The target is a response regulator from Alphaproteobacteria, or possibly one domain of that protein. The binder is an antibody Fv, made of a heavy and a light variable domain.

Target sequence: MILRQSVVAIVDDDPRLLESLGDLLESVGHAVRTFSSPHAFLAGDLLSEIDCLVTDITMPELDGFDLQQMANEKRPDLPVIFITGTHDIATEQRVMDLPRGRFFRKPFNSQELVSAIAGALMAKGPST

Starting design: VH: EVQLVESGGGLVQPGGSLRLSCAASGFTISSKFIHWVRQAPGKGLEWVASILANYDMKSYADSVKGRFTISADTSKNTAYLQMNSLRAEDTAVYYCARERDYESETDSGRGLEYWGQGTLVTVSS VL: DIQMTQSPSSLSASVGDRVTITCRASQSISDDLAWYQQKPGSAPSLLIYSASTLASGVPSRFSGSRSGTDFTLTISSLQPEDFATYYCQQNDNILSFTFGQGTKVEIK

The two are predicted to dock like this:
């Protein structure tokens, strides 16, 4: 197994969440890139450099599922973890239908999210 | 230095076609949102079309859907607007524009910071 | 579709005047609004983005604000180079924009 620092991208419009989650993931050894909107993430041209995407589901115009589909079209093995403030059964089912779909409701348990990211990164394998 | 240069404007009859080019320098065109904005003589600005070429994302104003096609050629660092079935109301100066660069990872403010000089399209019988 | 209603369509003012231009969105667009200045024969230039943030190099006499769906561009003390046409633009949609009709600021 080749060990290197994983890069996690976070997309969410809440700057407090970006800061707190970013600090948390950095504290456990990840490099973190934060984006306050899906268009900022897409315009950043970072898709080849990240190992995991964490995205809010509910966003205007281009939601987290749209972002997951666009990212996975270019990077089919990129893990995507969803976060949401809603408790919609249809949304939950849509995530569970994805091959490696995982989601967390806000407010989420920090340890469970960190473990899910670590698990997703191990299942993906080392990035080149 | 970021620059955009439009070309391909001219006089065309109704029902005709033109292709506009937007040559970019100082950045890679496929990695940025590129827009076409037009301005009819003595009138205001009208958004026409947008592309983010890296993701093949395209959108069009209702007034041009089905007649205009936006595209980009990364090898020439150039965006295009193919205009078919032209009408008199398409007469305008056509600008190519690029969105501003974000200053930080939490910056998501949008605006058209870079503009070309414009190219005139006249549709007249 | 989001419509932007800009007012007034024109105004006359003297150097040194405080000038206010308004733009109303047909629905909520948060702070996703930009202001542009256009001088005759030139492309537009970006003045303000995110409703109130000055673009690089824009003088501090320009300011923007929002109250609900109402947006205001203010020029605190009009200068000779400020006689131009001003446009608001919503950019709440990821790929598509809508401009206001414009406001021509003319010398009195």
């Amino acid at each position: 197994m080749i060990l290197r620092q994983s890069v996690v991208a976070i997309v969410d419009d809440d700057p407090r969440l970006l800061e707190s989650l970013g600090d948390l993931l950095e504290s456990v050894g990840h490099a973190v890139r934060t984006f306050s909107s899906p268009h900022a993430f897409l315009a950043g041209d970072l898709l080849s450099e990240i190992d995991c995407l964490v995205t809010d589901i509910t966003m205007p115009e281009l939601d987290g599922f749209d972002l997951q589909q666009m990212a996975n079209e270019k990077r089919p093995d990129l893990p995507v973890i969803f976060i949401t403030g809603t408790h919609d059964i249809a949304t939950e089912q849509r995530v569970m239908d994805l091959p490696r779909g995982r989601f967390f409701r806000k407010p989420f348990n920090s340890q469970e999210l960190v473990s899910a990211i670590a698990g997703a990164l191990m299942a993906k394998g080392p990035s080149t | 230095e970021v620059q955009l240069v439009e070309s391909g404007g001219g006089l065309v009859q109704p029902g005709g076609s033109l292709r506009l080019s937007c040559a970019a320098s100082g950045f890679t065109i496929s990695s940025k949102f590129i827009h076409w904005v037009r301005q009819a003589p003595g009138k205001g600005l009208e958004w026409v079309a947008s592309i983010l070429a890296n993701y093949d994302m395209k959108s069009y104003a209702d007034s041009v859907k089905g007649r205009f096609t936006i595209s980009a050629d990364t090898s020439k660092n150039t965006a295009y607007l193919q205009m078919n079935s032209l009408r008199a109301e398409d007469t305008a100066v056509y600008y190519c524009a690029r969105e501003r660069d974000y200053e930080s990872e939490t910056d998501s403010g949008r605006g058209l910071e870079y503009w070309g000089q414009g190219t005139l399209v006249t549709v007249s019988s | 579709d989001i419509q932007m209603t800009q007012s007034p369509s024109s105004l006359s003012a003297s150097v040194g005047d405080r000038v206010t231009i308004t733009c109303r969105a047909s629905q909520s667009i948060s702070d996703d609004l930009a202001w542009y200045q256009q001088k005759p024969g030139s492309a537009p230039s970006l003045l303000i983005y995110s409703a109130s943030t000055l673009a690089s190099g824009v003088p501090s006499r320009f300011s923007g604000s929002r109250s609900g769906t109402d947006f205001t561009l203010t020029i605190s003390s009009l200068q000779p180079e400020d006689f131009a046409t001003y446009y608001c633009q919503q950019n709440d949609n990821i790929l598509s924009f809508t401009f206001g009709q414009g406001t021509k600021v003319e010398i009195k």

The site centers on a short target helix carrying H39, A40 and L42. Around it lie a hydrophobic patch at L47 and M70, polar T34 and S36, and charged D45, E61 and K74. Numbering runs sequentially along each chain, without an antibody numbering scheme. Binder residues are marked heavy or light, and all others belong to the target.

Every structure and outcome here is computed, and none has been confirmed by experiment. Each variant is built on and compared with the best design so far, called the incumbent.

## Variant 1

Problem: Heavy R110, in CDR-H3, rests against H39. What does heavy R110Y do?

Solution: Predicted affinity is much lower, and no reliable pose emerges. A rigid ring may not fit where the flexible arginine does. The starting design remains the incumbent.

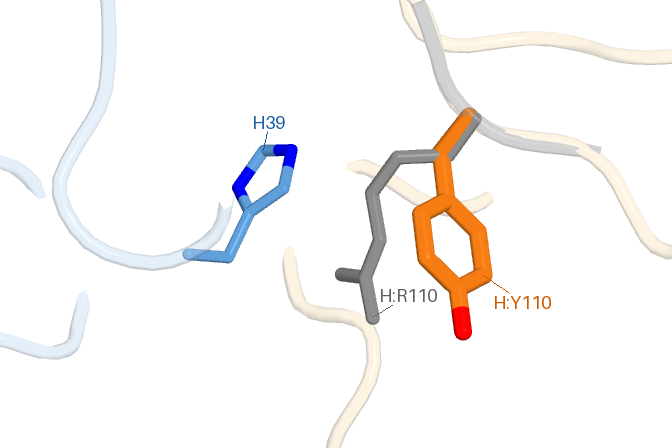
Heavy R110Y near H39, overlaid on the earlier pose, with the old side chain gray, the new one orange and target residues blue. Only one of the repeated predictions is pictured each time, with dashes for its possible hydrogen bonds; the description keeps to bonds found in a majority of the models.

## Variant 2

Problem: Heavy S108 makes a backbone hydrogen bond with H39. How does heavy S108T fare?

Solution: The mutation is expected to hurt badly and is dropped. The pose is uncertain, but threonine's branch next to the backbone may crowd or reshape CDR-H3.

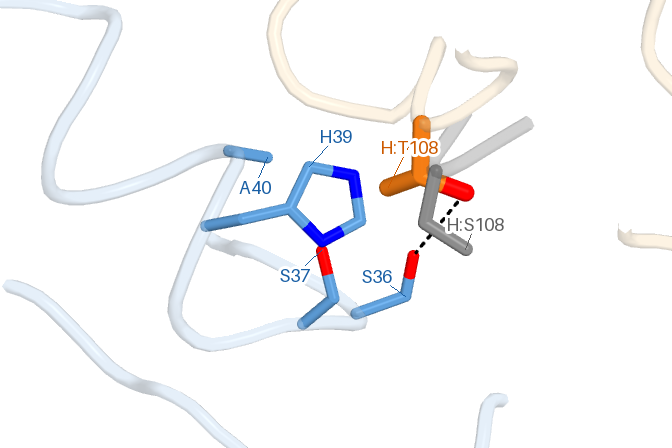
Heavy S108T beside S36, S37, H39 and A40.

## Variant 3

Problem: Heavy F33 lies against H39 and A43, while heavy N54 hydrogen-bonds to D45 and, through a backbone bond, to K74. What follows from heavy F33Y with heavy N54Y?

Solution: Predicted affinity is about unchanged, so the incumbent stays. Heavy Y33 keeps the old contacts, and heavy Y54 trades the D45 bond for packing on L47 and K74. Heavy S31 gains a bond to D45, but CDR-H3 loses bonds to T34, S36 and H39. Gains and losses may cancel.

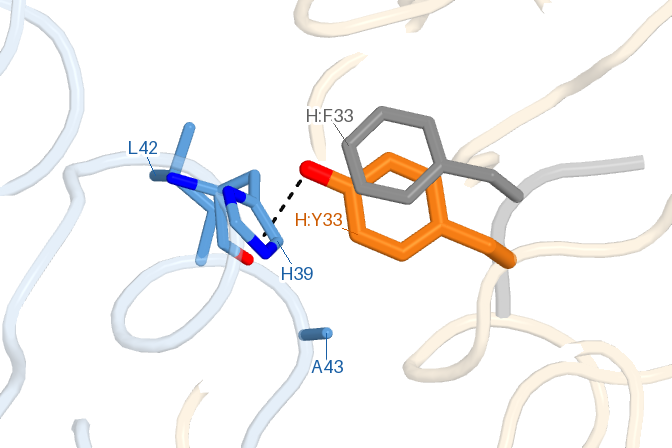
Heavy F33Y with H39, L42 and A43.

## Variant 4

Problem: Heavy Y55, in CDR-H2, covers L42, L47, M70 and K74. What happens with heavy Y55L?

Solution: Predicted affinity falls far below the incumbent's, and the binder cannot be placed confidently. Leucine is hydrophobic but probably too small to span this patch, so tyrosine stays.

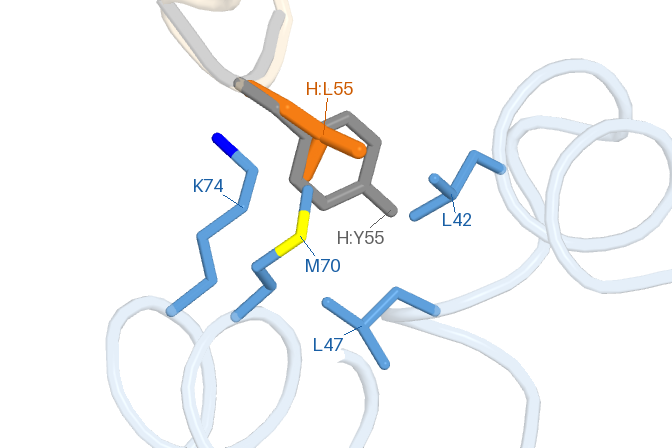
Heavy Y55L, overlaid on the earlier pose, with L42, L47, M70 and K74.

## Variant 5

Problem: Heavy Y102 hydrogen-bonds to H39 and touches A40. What is the effect of heavy Y102K?

Solution: It is expected to hurt greatly and is discarded. No dependable pose results, though a flexible, charged chain plausibly covers this helix less well than a flat ring.

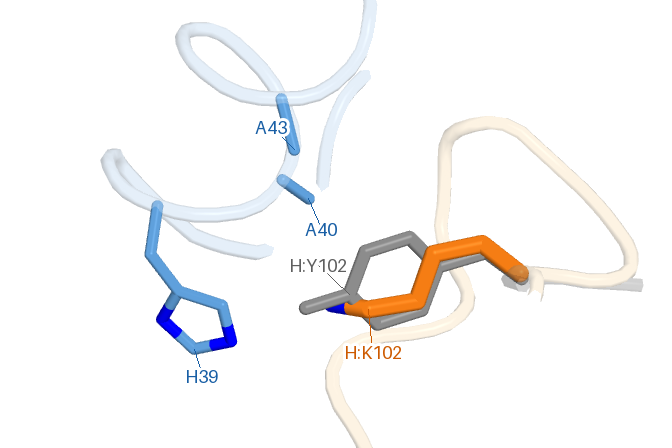
Heavy Y102K, overlaid on the earlier pose, near H39, A40 and A43.

## Variant 6

Problem: Heavy M57 sits on L42 and M70, and heavy S108 has its backbone bond with H39. How do heavy M57S and heavy S108G fare together?

Solution: The pair has much lower predicted affinity and no settled pose, so neither is kept. Serine could uncover the hydrophobic patch and glycine could loosen CDR-H3, but their effects cannot be separated.

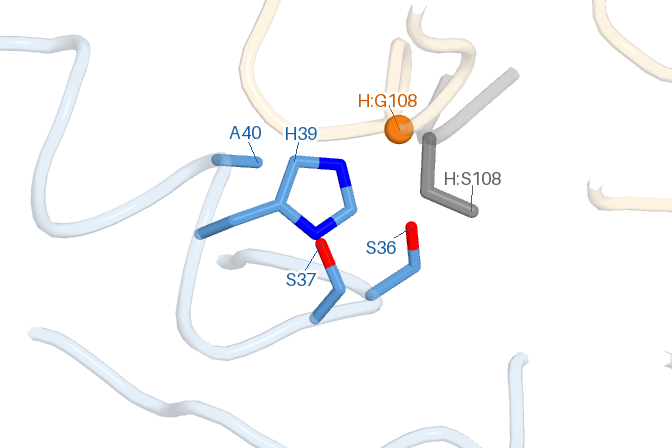
Heavy S108G beside S36, S37, H39 and A40.

## Variant 7

Problem: Heavy Y102 still contacts H39 and A40. What does heavy Y102R bring?

Solution: Predicted affinity is again far lower, with an unreliable pose, and the incumbent holds. Arginine can stack and donate hydrogen bonds, yet like lysine it seems a poor substitute for the neutral ring.

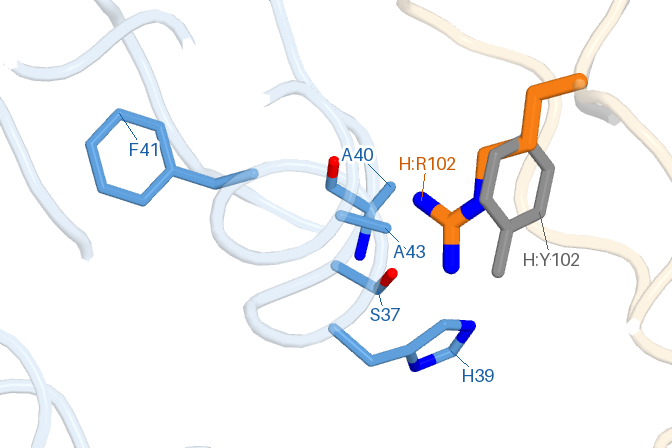
Heavy Y102R, overlaid on the earlier pose, near S37, H39, A40, F41 and A43.

## Variant 8

Problem: Heavy F33 touches H39 and A43, and light I94, in CDR-L3, touches H39 and L62. What comes of heavy F33Q with light I94Q?

Solution: This variant is expected to hurt severely and is set aside. Its pose is unresolved. Both mutations put polar amides where nonpolar groups flanked H39, and either could be responsible.

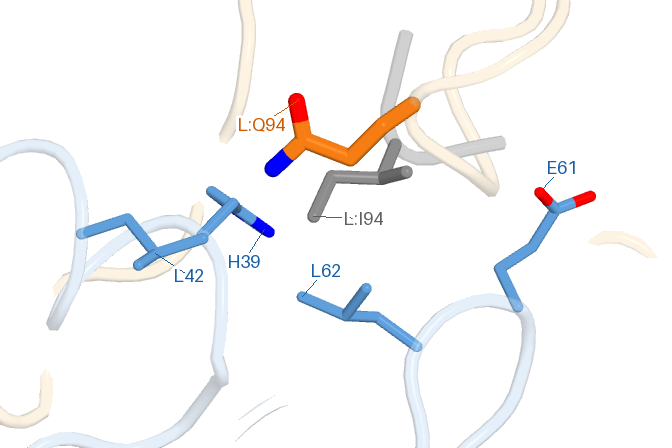
Light I94Q, overlaid on the earlier pose, with H39, L42, E61 and L62.

## Variant 9

Problem: Heavy S31, in CDR-H1, lies against D45, and heavy R110 against H39. What happens when heavy S31T accompanies heavy R110Y?

Solution: Much lower predicted affinity and an uncertain pose leave the incumbent in place. Heavy R110Y does similar damage alone, so little can be learned about the threonine.

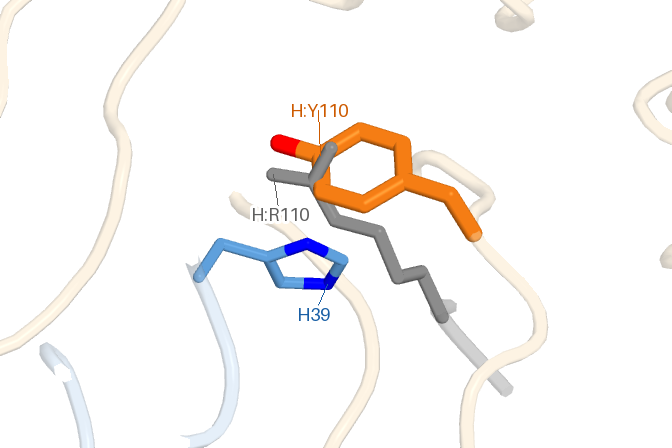
Heavy R110Y next to H39.

## Variant 10

Problem: Heavy N54 bonds to D45 and K74, and heavy S108 to H39. What results from heavy N54F with heavy S108D?

Solution: Predicted affinity is higher, and this variant becomes the incumbent. Heavy F54 gives up D45 but packs against L47 and K74, retaining the backbone bond to K74. Heavy D108 exchanges the H39 bond for a hydrogen bond to S36 and contact with A40.

Elsewhere, light I94 gains a backbone bond to E61, while heavy Y55 loses K74 and heavy T106 loses its bond to S36. The ring probably suits the nonpolar surface, and the carboxylate the serine hydroxyl, but neither can be credited alone.

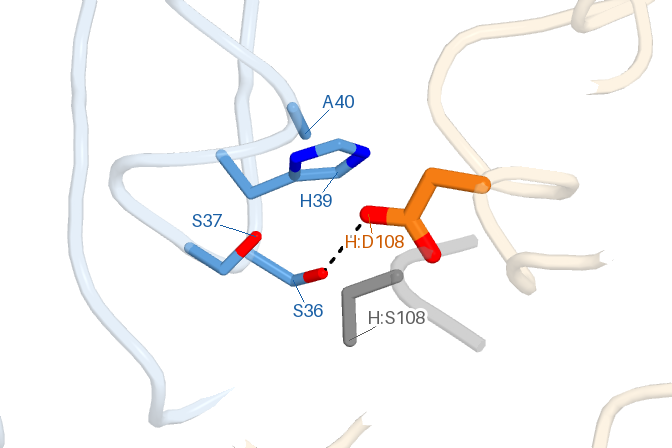
Heavy S108D beside S36, S37, H39 and A40.

## Variant 11

Problem: Heavy F33 meets H39 and A43. Light I94 now touches P38, H39, E61 and L62. How do heavy F33P and light I94T fare?

Solution: Together they are expected to hurt a great deal, and both are dropped. No trustworthy pose is found. Each shrinks a nonpolar side chain beside H39, and proline may also distort the backbone.

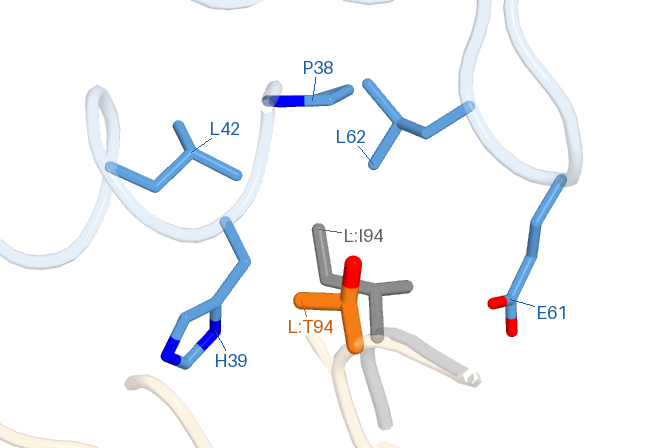
Light I94T, overlaid on the earlier pose, with P38, H39, L42, E61 and L62.

## Variant 12

Problem: Heavy F33 and heavy Y102 both rest on H39 and A43, with the tyrosine also hydrogen-bonding to H39. What do heavy F33M and heavy Y102L do?

Solution: Predicted affinity drops sharply, the pose becomes doubtful, and the incumbent stands. Both replacements are hydrophobic, which suggests that ring shape matters at one position or both.

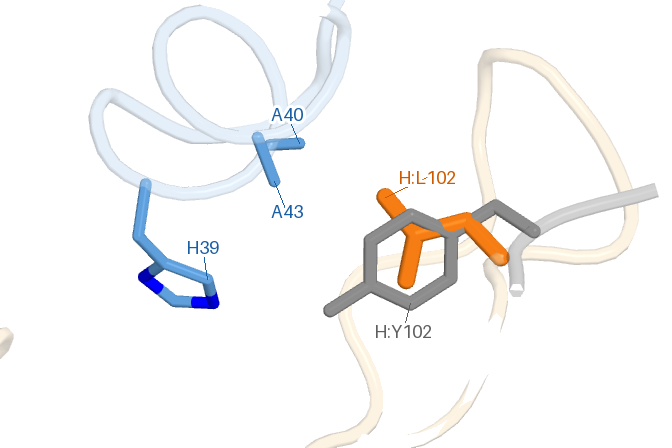
Heavy Y102L near H39, A40 and A43.

## Variant 13

Problem: Light N93 lies against E61. What is the effect of light N93R?

Solution: This mutation is expected to help and joins the incumbent. Arginine still packs against E61, with no new bond evident, so the contacts alone do not explain the gain. Attraction between opposite charges is a reasonable inference.

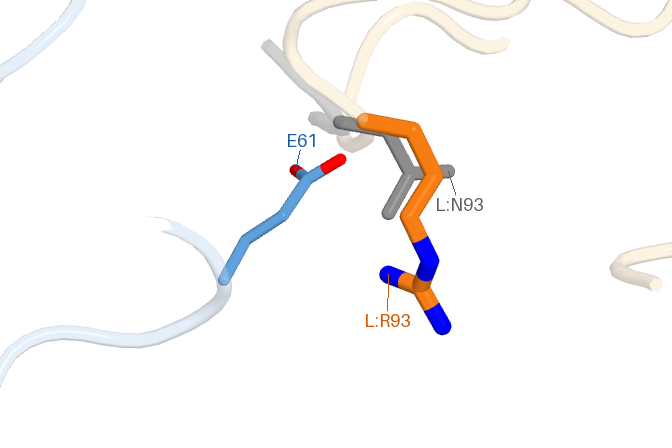
Light N93R next to E61.

## Variant 14

Problem: Heavy R110 now both touches and hydrogen-bonds to H39, while light R93 touches E61. What follows from heavy R110T with light R93K?

Solution: Predicted affinity is far lower, without a credible pose, so both arginines stay. Lysine preserves the charge near E61, whereas threonine may fall short of H39. That makes the heavy mutation the likelier cause, though it is not tested alone.

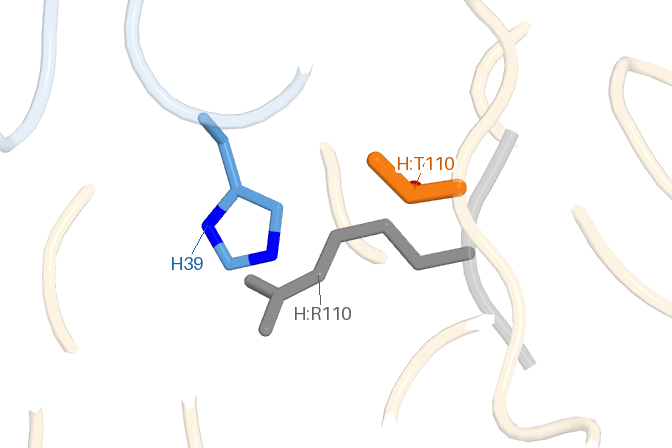
Heavy R110T next to H39.

## Variant 15

Problem: Light D92 only grazes E61. Light I94 contacts H39, E61 and L62, with a backbone bond to E61. How do light D92H and light I94K fare?

Solution: The pair is expected to hurt and is not carried forward. Light H92 makes no lasting contact, and light K94 keeps only its packing on E61. Heavy Y55 regains K74 and light R93 reaches P60, but these gains apparently do not offset the lost backbone bond and packing on H39 and L62.

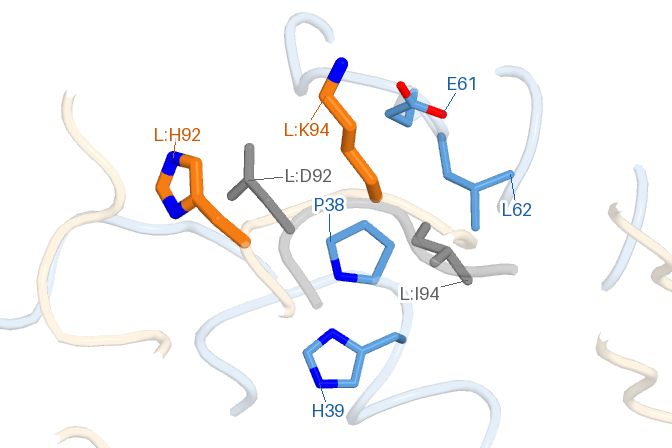
Light I94K and light D92H with P38, H39, E61 and L62.

## Variant 16

Problem: Heavy T106 has no persistent target contact, while heavy D108 bonds to S36 and touches A40. What happens with heavy T106S and heavy D108S?

Solution: Predicted affinity is much lower, and the incumbent is retained. Heavy S106 also makes no stable contact, and heavy S108 merely brushes S36, H39 and A40. Losing the S36 bond is the likely cause, although the other mutation could alter the loop's shape.

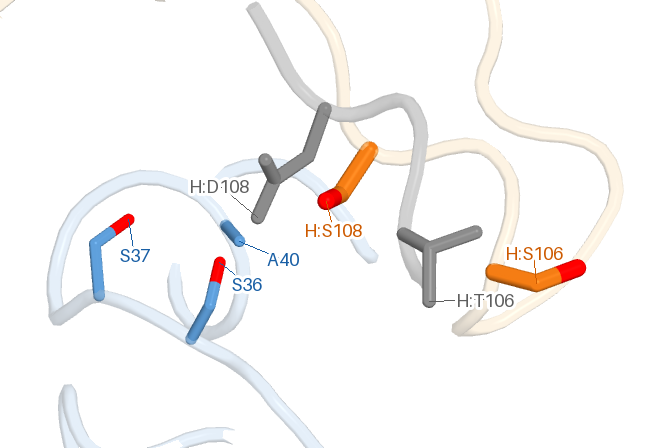
Heavy D108S and heavy T106S near S36, S37 and A40.

## Variant 17

Problem: Heavy S31 touches D45, and heavy E105 hydrogen-bonds to T34, including its backbone. What comes of heavy S31N with heavy E105H?

Solution: The pair is expected to help and becomes the incumbent. Heavy N31 keeps D45 and bonds to the G44 backbone through both its side chain and its own backbone. Heavy H105 still bonds to T34 and packs against P15, L18, T34 and F35, while heavy R110 loses its hydrogen bond to H39. Broader contact at the edges of the site probably explains the gain, but each mutation's share is unknown.

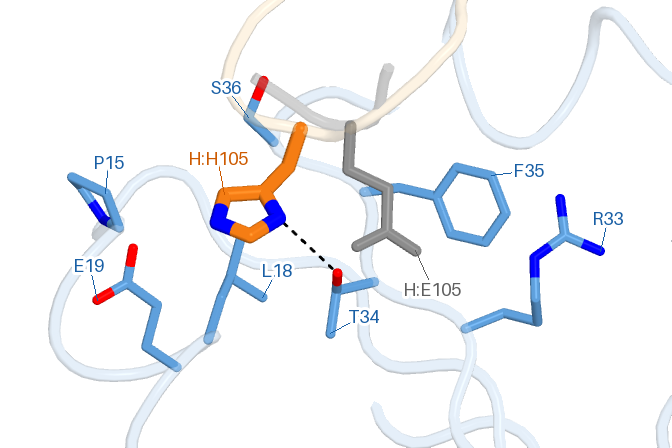
Heavy E105H among P15, L18, E19, R33, T34, F35 and S36.

## The final design

The best design overall carries heavy S31N, N54F, E105H and S108D, plus light N93R. Its predicted affinity is far higher than the starting design's, and its modelled interface is moderately confident.

Final sequence: VH: EVQLVESGGGLVQPGGSLRLSCAASGFTISNKFIHWVRQAPGKGLEWVASILAFYDMKSYADSVKGRFTISADTSKNTAYLQMNSLRAEDTAVYYCARERDYESHTDDGRGLEYWGQGTLVTVSS VL: DIQMTQSPSSLSASVGDRVTITCRASQSISDDLAWYQQKPGSAPSLLIYSASTLASGVPSRFSGSRSGTDFTLTISSLQPEDFATYYCQQNDRILSFTFGQGTKVEIK

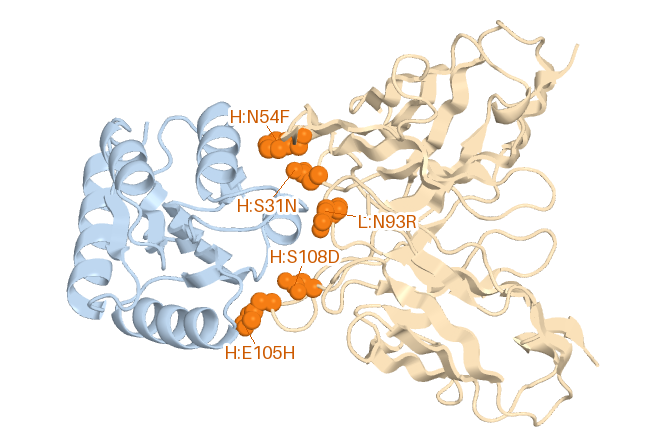
The final complex, with the target pale blue, the binder pale orange and side chains that differ from the start as orange spheres.

## What this target wants

The predictions favor enclosing H39 with aromatic rings at heavy 33 and 102, arginine at heavy 110 and nonpolar isoleucine at light 94. Across L42, L47 and M70, they favor broad hydrophobic cover from heavy L52, F54, Y55 and M57.

At the rim, they favor arginine at light 93 facing E61, aspartate at heavy 108 bonding to S36, asparagine at heavy 31 against the G44 backbone, and histidine at heavy 105 over T34 and its nonpolar neighbors. Of these rim choices, only the arginine is supported by a mutation tested alone.

The clearest things to avoid are leucine at heavy 55, positive charge at heavy 102, threonine at heavy 108 and tyrosine at heavy 110. Paired mutations also argue, less directly, against removing the ring at heavy 33 or making light 94 polar.